Designing a minibinder for a Citrus Bet v I/Major latex protein domain-containing protein

This site poses a mixed chemical problem. An exposed strand offers backbone hydrogen bonds, a neighboring helix offers greasy side chains, and charged residues border both. A binder must suit all three at once.

The target is a Citrus Bet v I/Major latex protein domain-containing protein, possibly just one domain of it: MSLTGQVEAGVEIKAPASTVREYFCSKLHHVSSACPDKVQSVDLLEGEWGKAGSVIFGRYANEGKSDLSCKVIMEEIDYENNKITFKVIEGNLLDQYKSFCCFFQVTPKGEGSFVTWTLKYEKPNENVPEPAAMLQLCVDVTKDVAAKLIPQA

The starting binder, a 69-residue miniprotein, is the first lead: SRPIDAFRMDGPPESPEEHARQYARLLAALDEARRSGDPRLADFFAVKAEAIGRDPGITVSYRRPRPDQ

A model of the two together, with the target as the first chain:
Amino acid sequence: MSLTGQVEAGVEIKAPASTVREYFCSKLHHVSSACPDKVQSVDLLEGEWGKAGSVIFGRYANEGKSDLSCKVIMEEIDYENNKITFKVIEGNLLDQYKSFCCFFQVTPKGEGSFVTWTLKYEKPNENVPEPAAMLQLCVDVTKDVAAKLIPQA
Amino acid sequence: SRPIDAFRMDGPPESPEEHARQYARLLAALDEARRSGDPRLADFFAVKAEAIGRDPGITVSYRRPRPDQ
């Protein structure tokens, strides 16, 4: 019997919520320009950018390791709540976890916004660590992206 | 039932005093994870404590994994 776990991190950013949601929904191929040391490429394999059911492939570095990758389905886009569900279907994460899903949500806060990333995963046993580094990567990418979305004063 | 079986920070802190309170709660959770002999969870909270110490706009939540039915 696997163990279902969940971790979440929120981060306050200065970019407007709708701009950030649109970026993570439709413009992920630009992420490598915002943070090339963290994400080297994001490519569309099936479907269309910004559409539920699309399949994307990311190459990234984390925890001192390079040449990591993930294939994910953009499983659901909830425009009312600015929420996006990414399901991992291939890649190094599935060497450790039986299943792995990433949930993005952004809400307005003042003139900026608050982004949450929720990671839900199945561990084959209790000795598999919680995905702290992946959660932090999501936060750090979000901050790098948001900095590019704010006009310089 | 243990304090480290579910940990949640509410939204970004609204003031330096609230940031200090949220940070203190996280450090307490880290100490509890260490005392309970849960190094995975202790490592998780340590990573998040470092991140929140550098950026008070970051929050973290955790729920202990459990079997699906």

All structures and effects described here are a model's predictions, plausible but not confirmed by measurement. Every mutation is in the binder, and each variant is made from and compared with the current lead.

1. What does Asp55Glu/Val60Gln do? Prediction: it is strongly deleterious. Loop residue Asp55 forms a salt bridge with target Lys143, while Val60, in the binder's second strand, only grazes target Glu8 and Ala9. Glutamate keeps the charge but may overreach, and glutamine favors strands less than valine does. The variant has no reliable modelled placement, so both explanations are inferences.

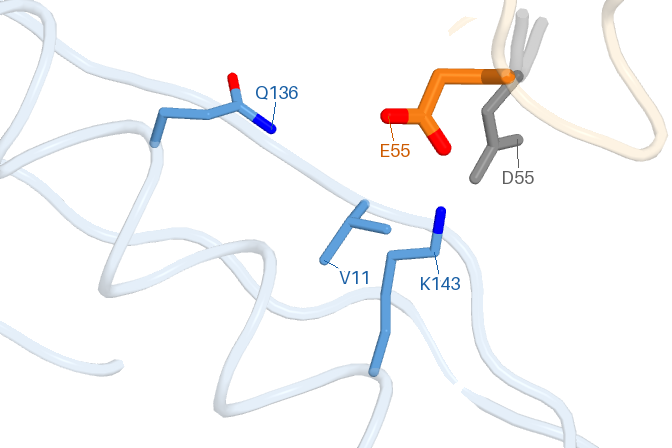
Asp55Glu overlaid on the earlier pose near target Val11, Gln136 and Lys143, with the old side chain gray, the new one orange and target residues blue. Throughout, dashed lines are the polar contacts of just the one model drawn; the discussion ignores those that don't recur across predictions.

2. How does Glu14Asp/Val60Ile fare? Prediction: binding is weaker. Loop residue Glu14 just brushes target Lys109, and Val60 is similarly peripheral. Both mutations are conservative, yet the binding geometry becomes uncertain; these slight contacts do not explain why.

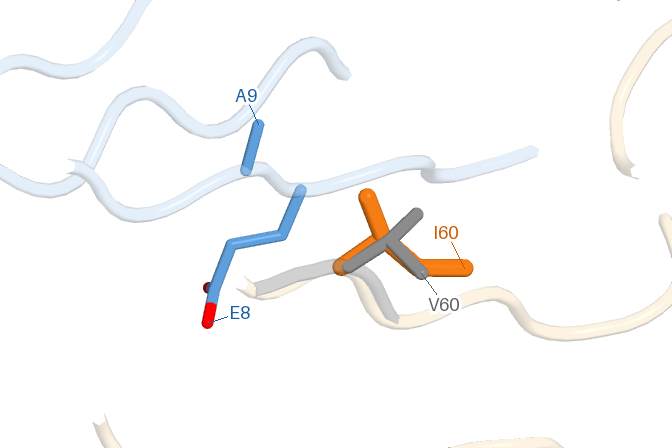
Val60Ile beside target Glu8 and Ala9.

3. What follows from Arg63Met/Arg66Asn? Prediction: the pair is very harmful. Strand residue Arg63 lies against target Gln6, hydrogen-bonding through both backbone and side chain, and loop residue Arg66 pairs its backbone with target Thr4. Methionine lacks arginine's polar tip, but without a dependable model of the complex, neither mutation can be singled out.

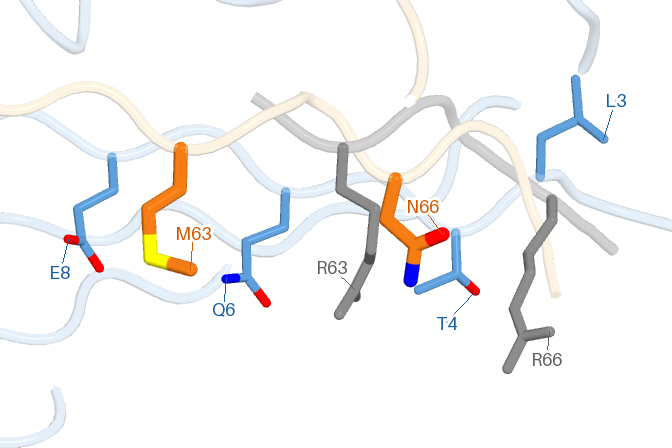
Arg63Met/Arg66Asn overlaid on the earlier pose near target Leu3, Thr4, Gln6 and Glu8.

4. What is the effect of Ser61Tyr/Arg63Phe? Prediction: binding is much weaker. These strand positions make backbone bonds to target Glu8 and Gln6, respectively. Two rings side by side may crowd the pairing, though no clear bound arrangement emerges to check this.

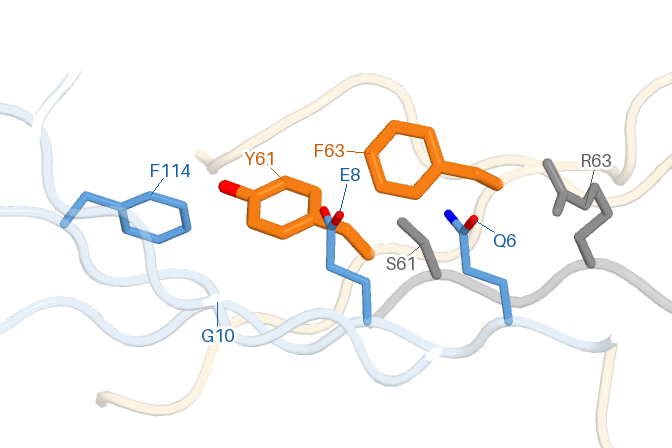
Ser61Tyr/Arg63Phe overlaid on the earlier pose near target Gln6, Glu8, Gly10 and Phe114.

5. How does Ile58Leu/Arg66Leu compare? Prediction: it is highly deleterious, and its placement is unresolved. Strand residue Ile58 nestles against target Val11 and Val139. Leucine is just as hydrophobic but branches farther from the backbone, so it may fit less well. Losing Arg66, which pairs with target Thr4, could also contribute.

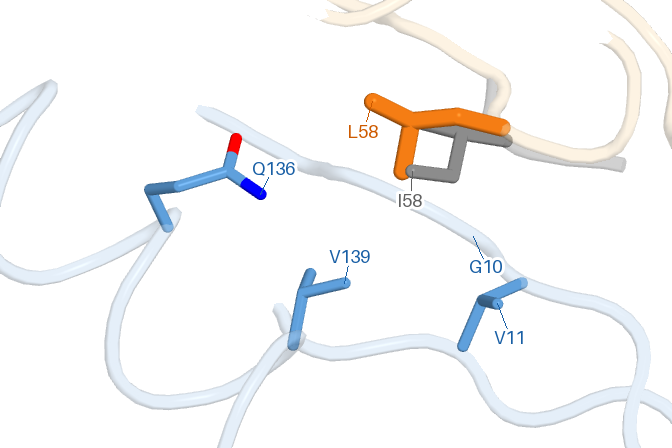
Ile58Leu among target Gly10, Val11, Gln136 and Val139.

6. What happens with Ser61Asp/Asp68Glu? Prediction: the harm is large. Asp68, in the binder's tail, hydrogen-bonds to target Thr4 but sits near the like charge of target Glu122. Glutamate retains that charge, and Asp61 adds another where the binder pairs with target Glu8. Repulsion is plausible, although the variant cannot be positioned with confidence.

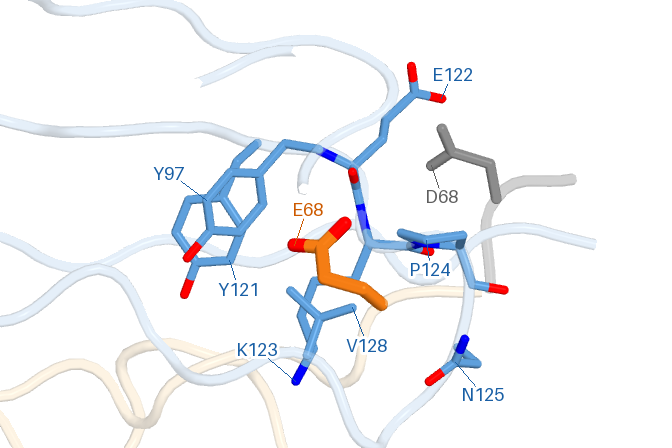
Asp68Glu overlaid on the earlier pose near target Tyr97, Tyr121, Glu122, Lys123 and Val128.

7. What does Asp38Asn/Asp68Ser do? Prediction: it is strongly beneficial. Loop position 38 makes no lasting target contact before or after. Ser68 removes the like charge near target Glu122 and hydrogen-bonds to that residue, as well as to target Ser2 and Thr4. This network probably outweighs losing the binder's Arg8 salt bridge to target Glu8 and its Pro65 contact with target Lys123, though Asn38 may help too. Both mutations carry forward into the new lead.

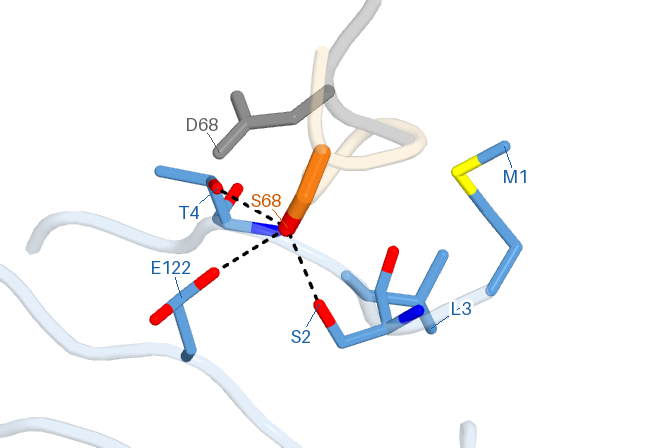
Asp68Ser with target Met1, Ser2, Leu3, Thr4 and Glu122.

8. How does Asp55Glu/Arg66Asp fare? Prediction: binding is far weaker, with no settled geometry. The salt-bridge partner of target Lys143 grows longer, and the residue paired with target Thr4 reverses its charge. Asp55Glu now appears in two unfavorable variants, but never alone.

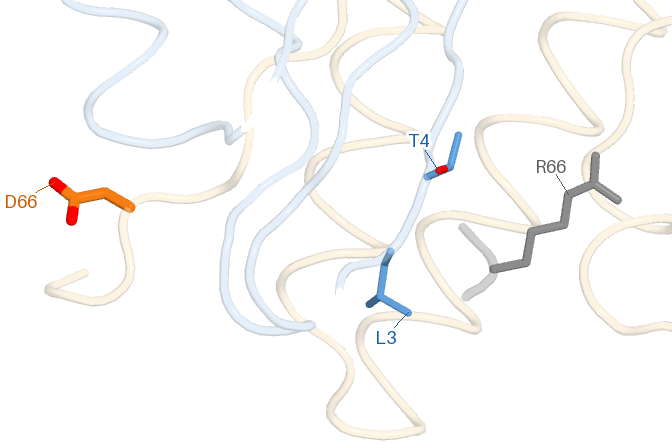
Arg66Asp overlaid on the earlier pose near target Leu3 and Thr4.

9. What follows from Pro12Glu/Tyr62Glu? Prediction: the pair is severely deleterious. Loop residue Pro12 rests on target Glu12, Lys109 and Phe114, and strand residue Tyr62 on target Glu130. Each mutation trades a ring for an acid beside a target acid, which may explain why no credible complex is found.

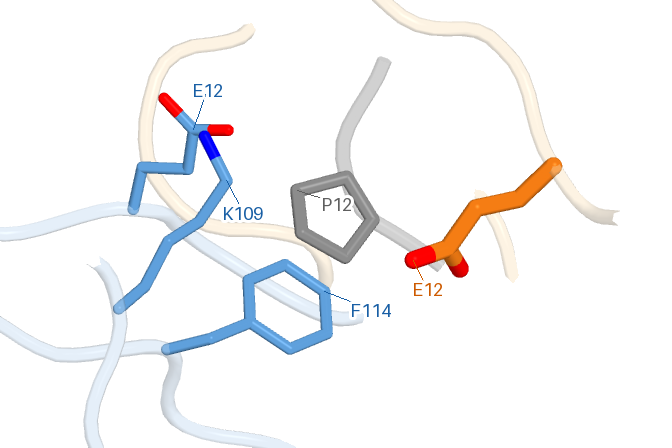
Pro12Glu overlaid on the earlier pose near target Glu12, Lys109 and Phe114.

10. What is the effect of Gly57Ala/Arg66Ala? Prediction: it is very harmful, and the new contacts are uncertain. These loop residues make backbone bonds to target Glu12 and Thr4, respectively. Alanine can make such bonds in principle, but position 57 may need a backbone shape that suits only glycine.

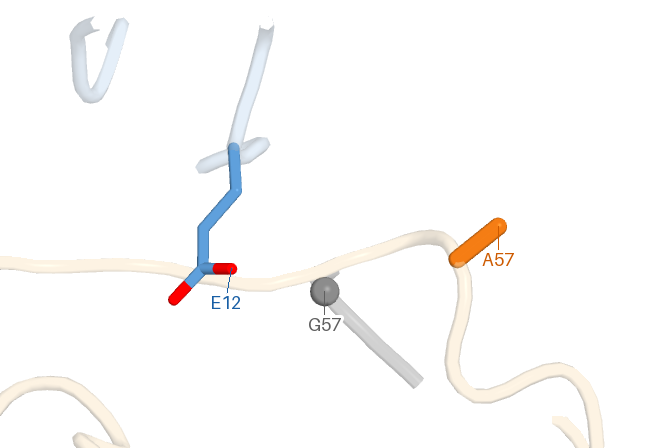
Gly57Ala overlaid on the earlier pose near target Glu12.

11. How does Val47Ile/Arg63Tyr compare? Prediction: binding is much weaker. In the binder's second helix, Ile47 touches target Ala132 as valine does. Tyr63 keeps the backbone bond to target Gln6 and adds packing against it. Meanwhile, binder Pro65, Arg66 and Pro67 lose contacts with target Gly5, Thr4 and Leu3, respectively. These changes do not reveal which mutation is responsible.

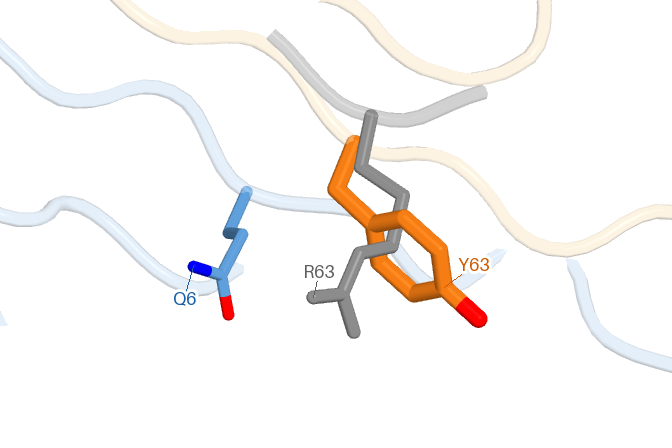
Arg63Tyr beside target Gln6.

12. What happens with Phe44Leu/Pro65Thr? Prediction: it is strongly deleterious. Helix residue Phe44 fills the space among target Val7, Glu130, Ala132 and Leu135, while tail residue Pro65 lies on target Leu3 and Gly5. Leucine may underfill that space and threonine may loosen the tail, though the model cannot place the variant reliably.

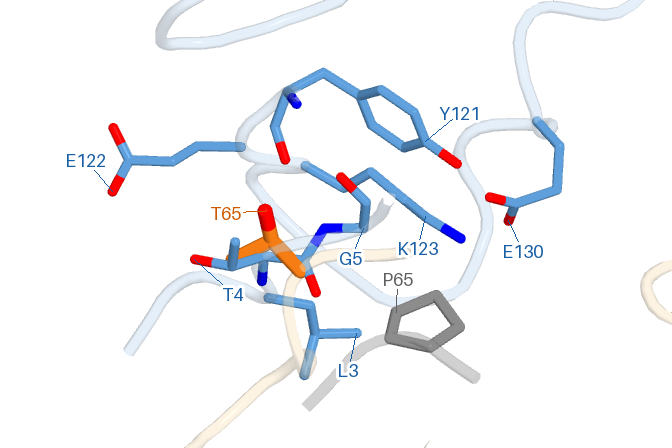
Pro65Thr overlaid on the earlier pose near target Leu3, Thr4, Gly5, Lys123 and Glu130.

13. What does Thr59Met/Ser68Arg do? Prediction: it does major harm and leaves the binding mode unclear. Strand residue Thr59 hydrogen-bonds to the backbone of target Gly10 and touches target Phe114; methionine lacks its hydroxyl. Arginine complements target Glu122 in charge but is probably too long to reproduce the compact Ser68 network.

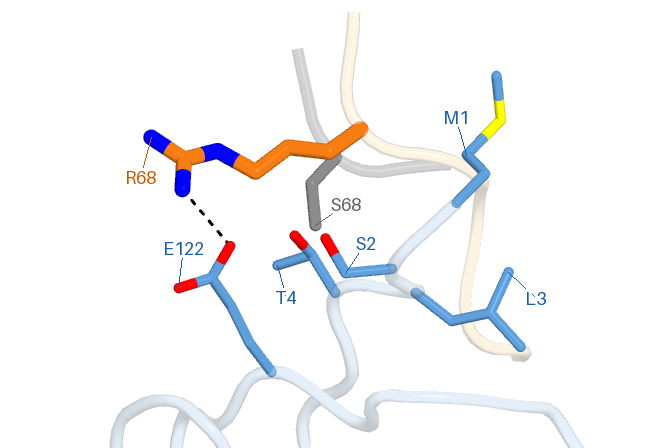
Ser68Arg with target Met1, Ser2, Leu3, Thr4 and Glu122.

14. How does Asp55Leu/Arg66Phe fare? Prediction: binding is far weaker, with no trustworthy placement. Leucine cannot form a salt bridge with target Lys143. Every Arg66 replacement so far accompanies a large loss, but always with a second mutation, and its backbone bond to target Thr4 does not explain the pattern.

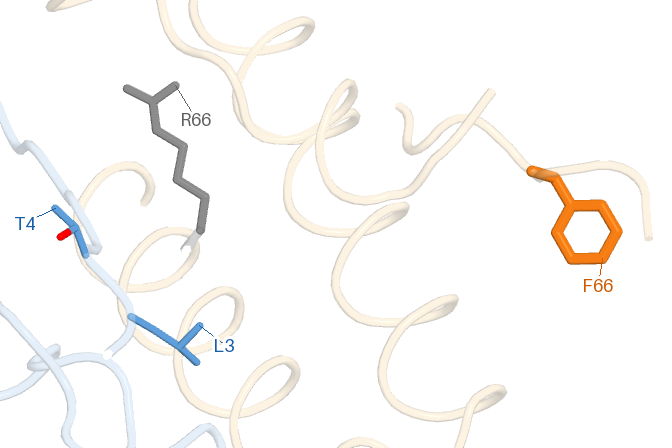
Arg66Phe overlaid on the earlier pose near target Leu3 and Thr4.

15. What follows from Lys48Phe/Arg63Tyr? Prediction: the pair is helpful. Helix residue Lys48 hydrogen-bonds to target Gln136, whereas Phe48 spreads across target Ala9, Ala132, Leu135 and Gln136. Tyr63 again lies against target Gln6. Binder Arg64 gains a salt bridge to target Glu126 but approaches the like charge of target Lys123. The same tail contacts disappear as in variant 11, so their loss alone seems not to decide the outcome. Added hydrophobic burial by Phe48 is the likeliest benefit, though it is not isolated. This variant becomes the current lead.

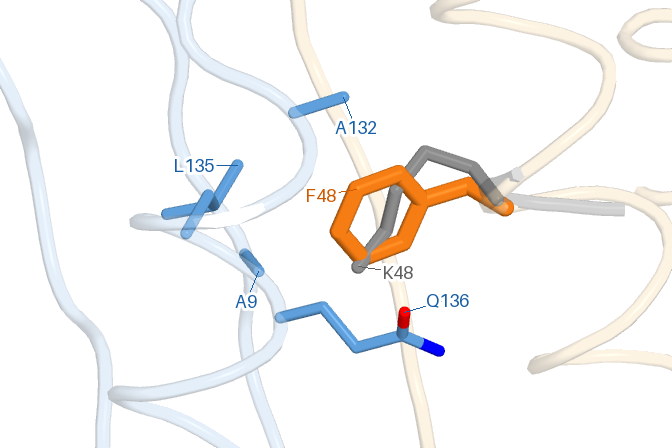
Lys48Phe with target Ala9, Ala132, Leu135 and Gln136.

16. What is the effect of Pro39Thr/Ser61Ala? Prediction: binding is stronger. Helix position 39 has no consistent target contact in either form, and Ala61 keeps the backbone bond to target Glu8. Binder Pro65 regains target Gly5, and binder Arg40 no longer sits near the like charge of target Lys123, although the Arg64 salt bridge is lost. The benefit may be indirect and cannot be assigned to either mutation. Both are kept.

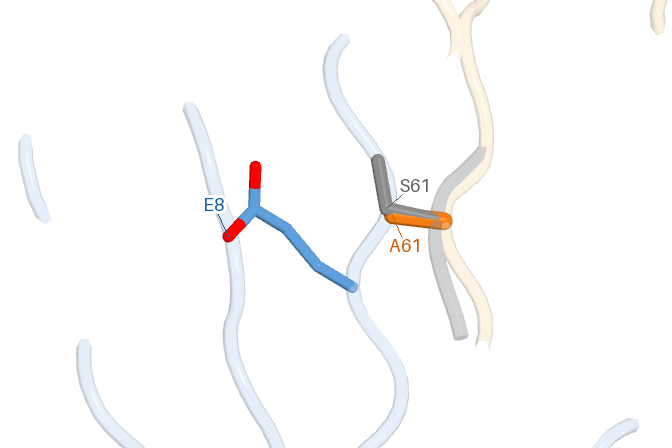
Ser61Ala beside target Glu8.

The best design overall carries Asp38Asn/Pro39Thr/Lys48Phe/Ser61Ala/Arg63Tyr/Asp68Ser. It has a confidently modelled interface and is predicted to bind far better than the starting design.

Final sequence: SRPIDAFRMDGPPESPEEHARQYARLLAALDEARRSGNTRLADFFAVFAEAIGRDPGITVAYYRPRPSQ

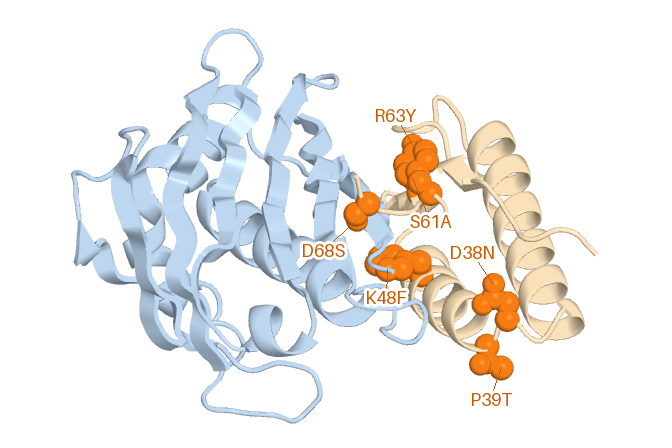
The final complex, with the target pale blue, the binder pale orange and side chains that differ from the start shown as orange spheres.

The predictions favor a binder that pairs with the target's exposed strand, using the backbones of Gly57, Thr59, Ala61, Tyr63, Arg66 and Ser68 to reach from target Glu12 to Ser2. They also favor hydrophobic cover for the adjacent helix: aromatic rings at binder positions 44 and 48 around target Ala132 and Leu135, Val47 beside them, and Ile58 against target Val11 and Val139. Binder Pro12, Tyr62, Pro65 and Pro67 add ring packing. The preferred polar choices are a short acid at position 55 facing target Lys143 and a small, neutral hydroxyl at 68 beside target Glu122. Position 61 appears to suit a small, uncharged residue.

The predictions disfavor placing acids beside target glutamates, adding bulk at binder positions 61 or 68, and replacing Asp55 or Arg66. Because every variant changes two residues, each of these single-position preferences remains an inference.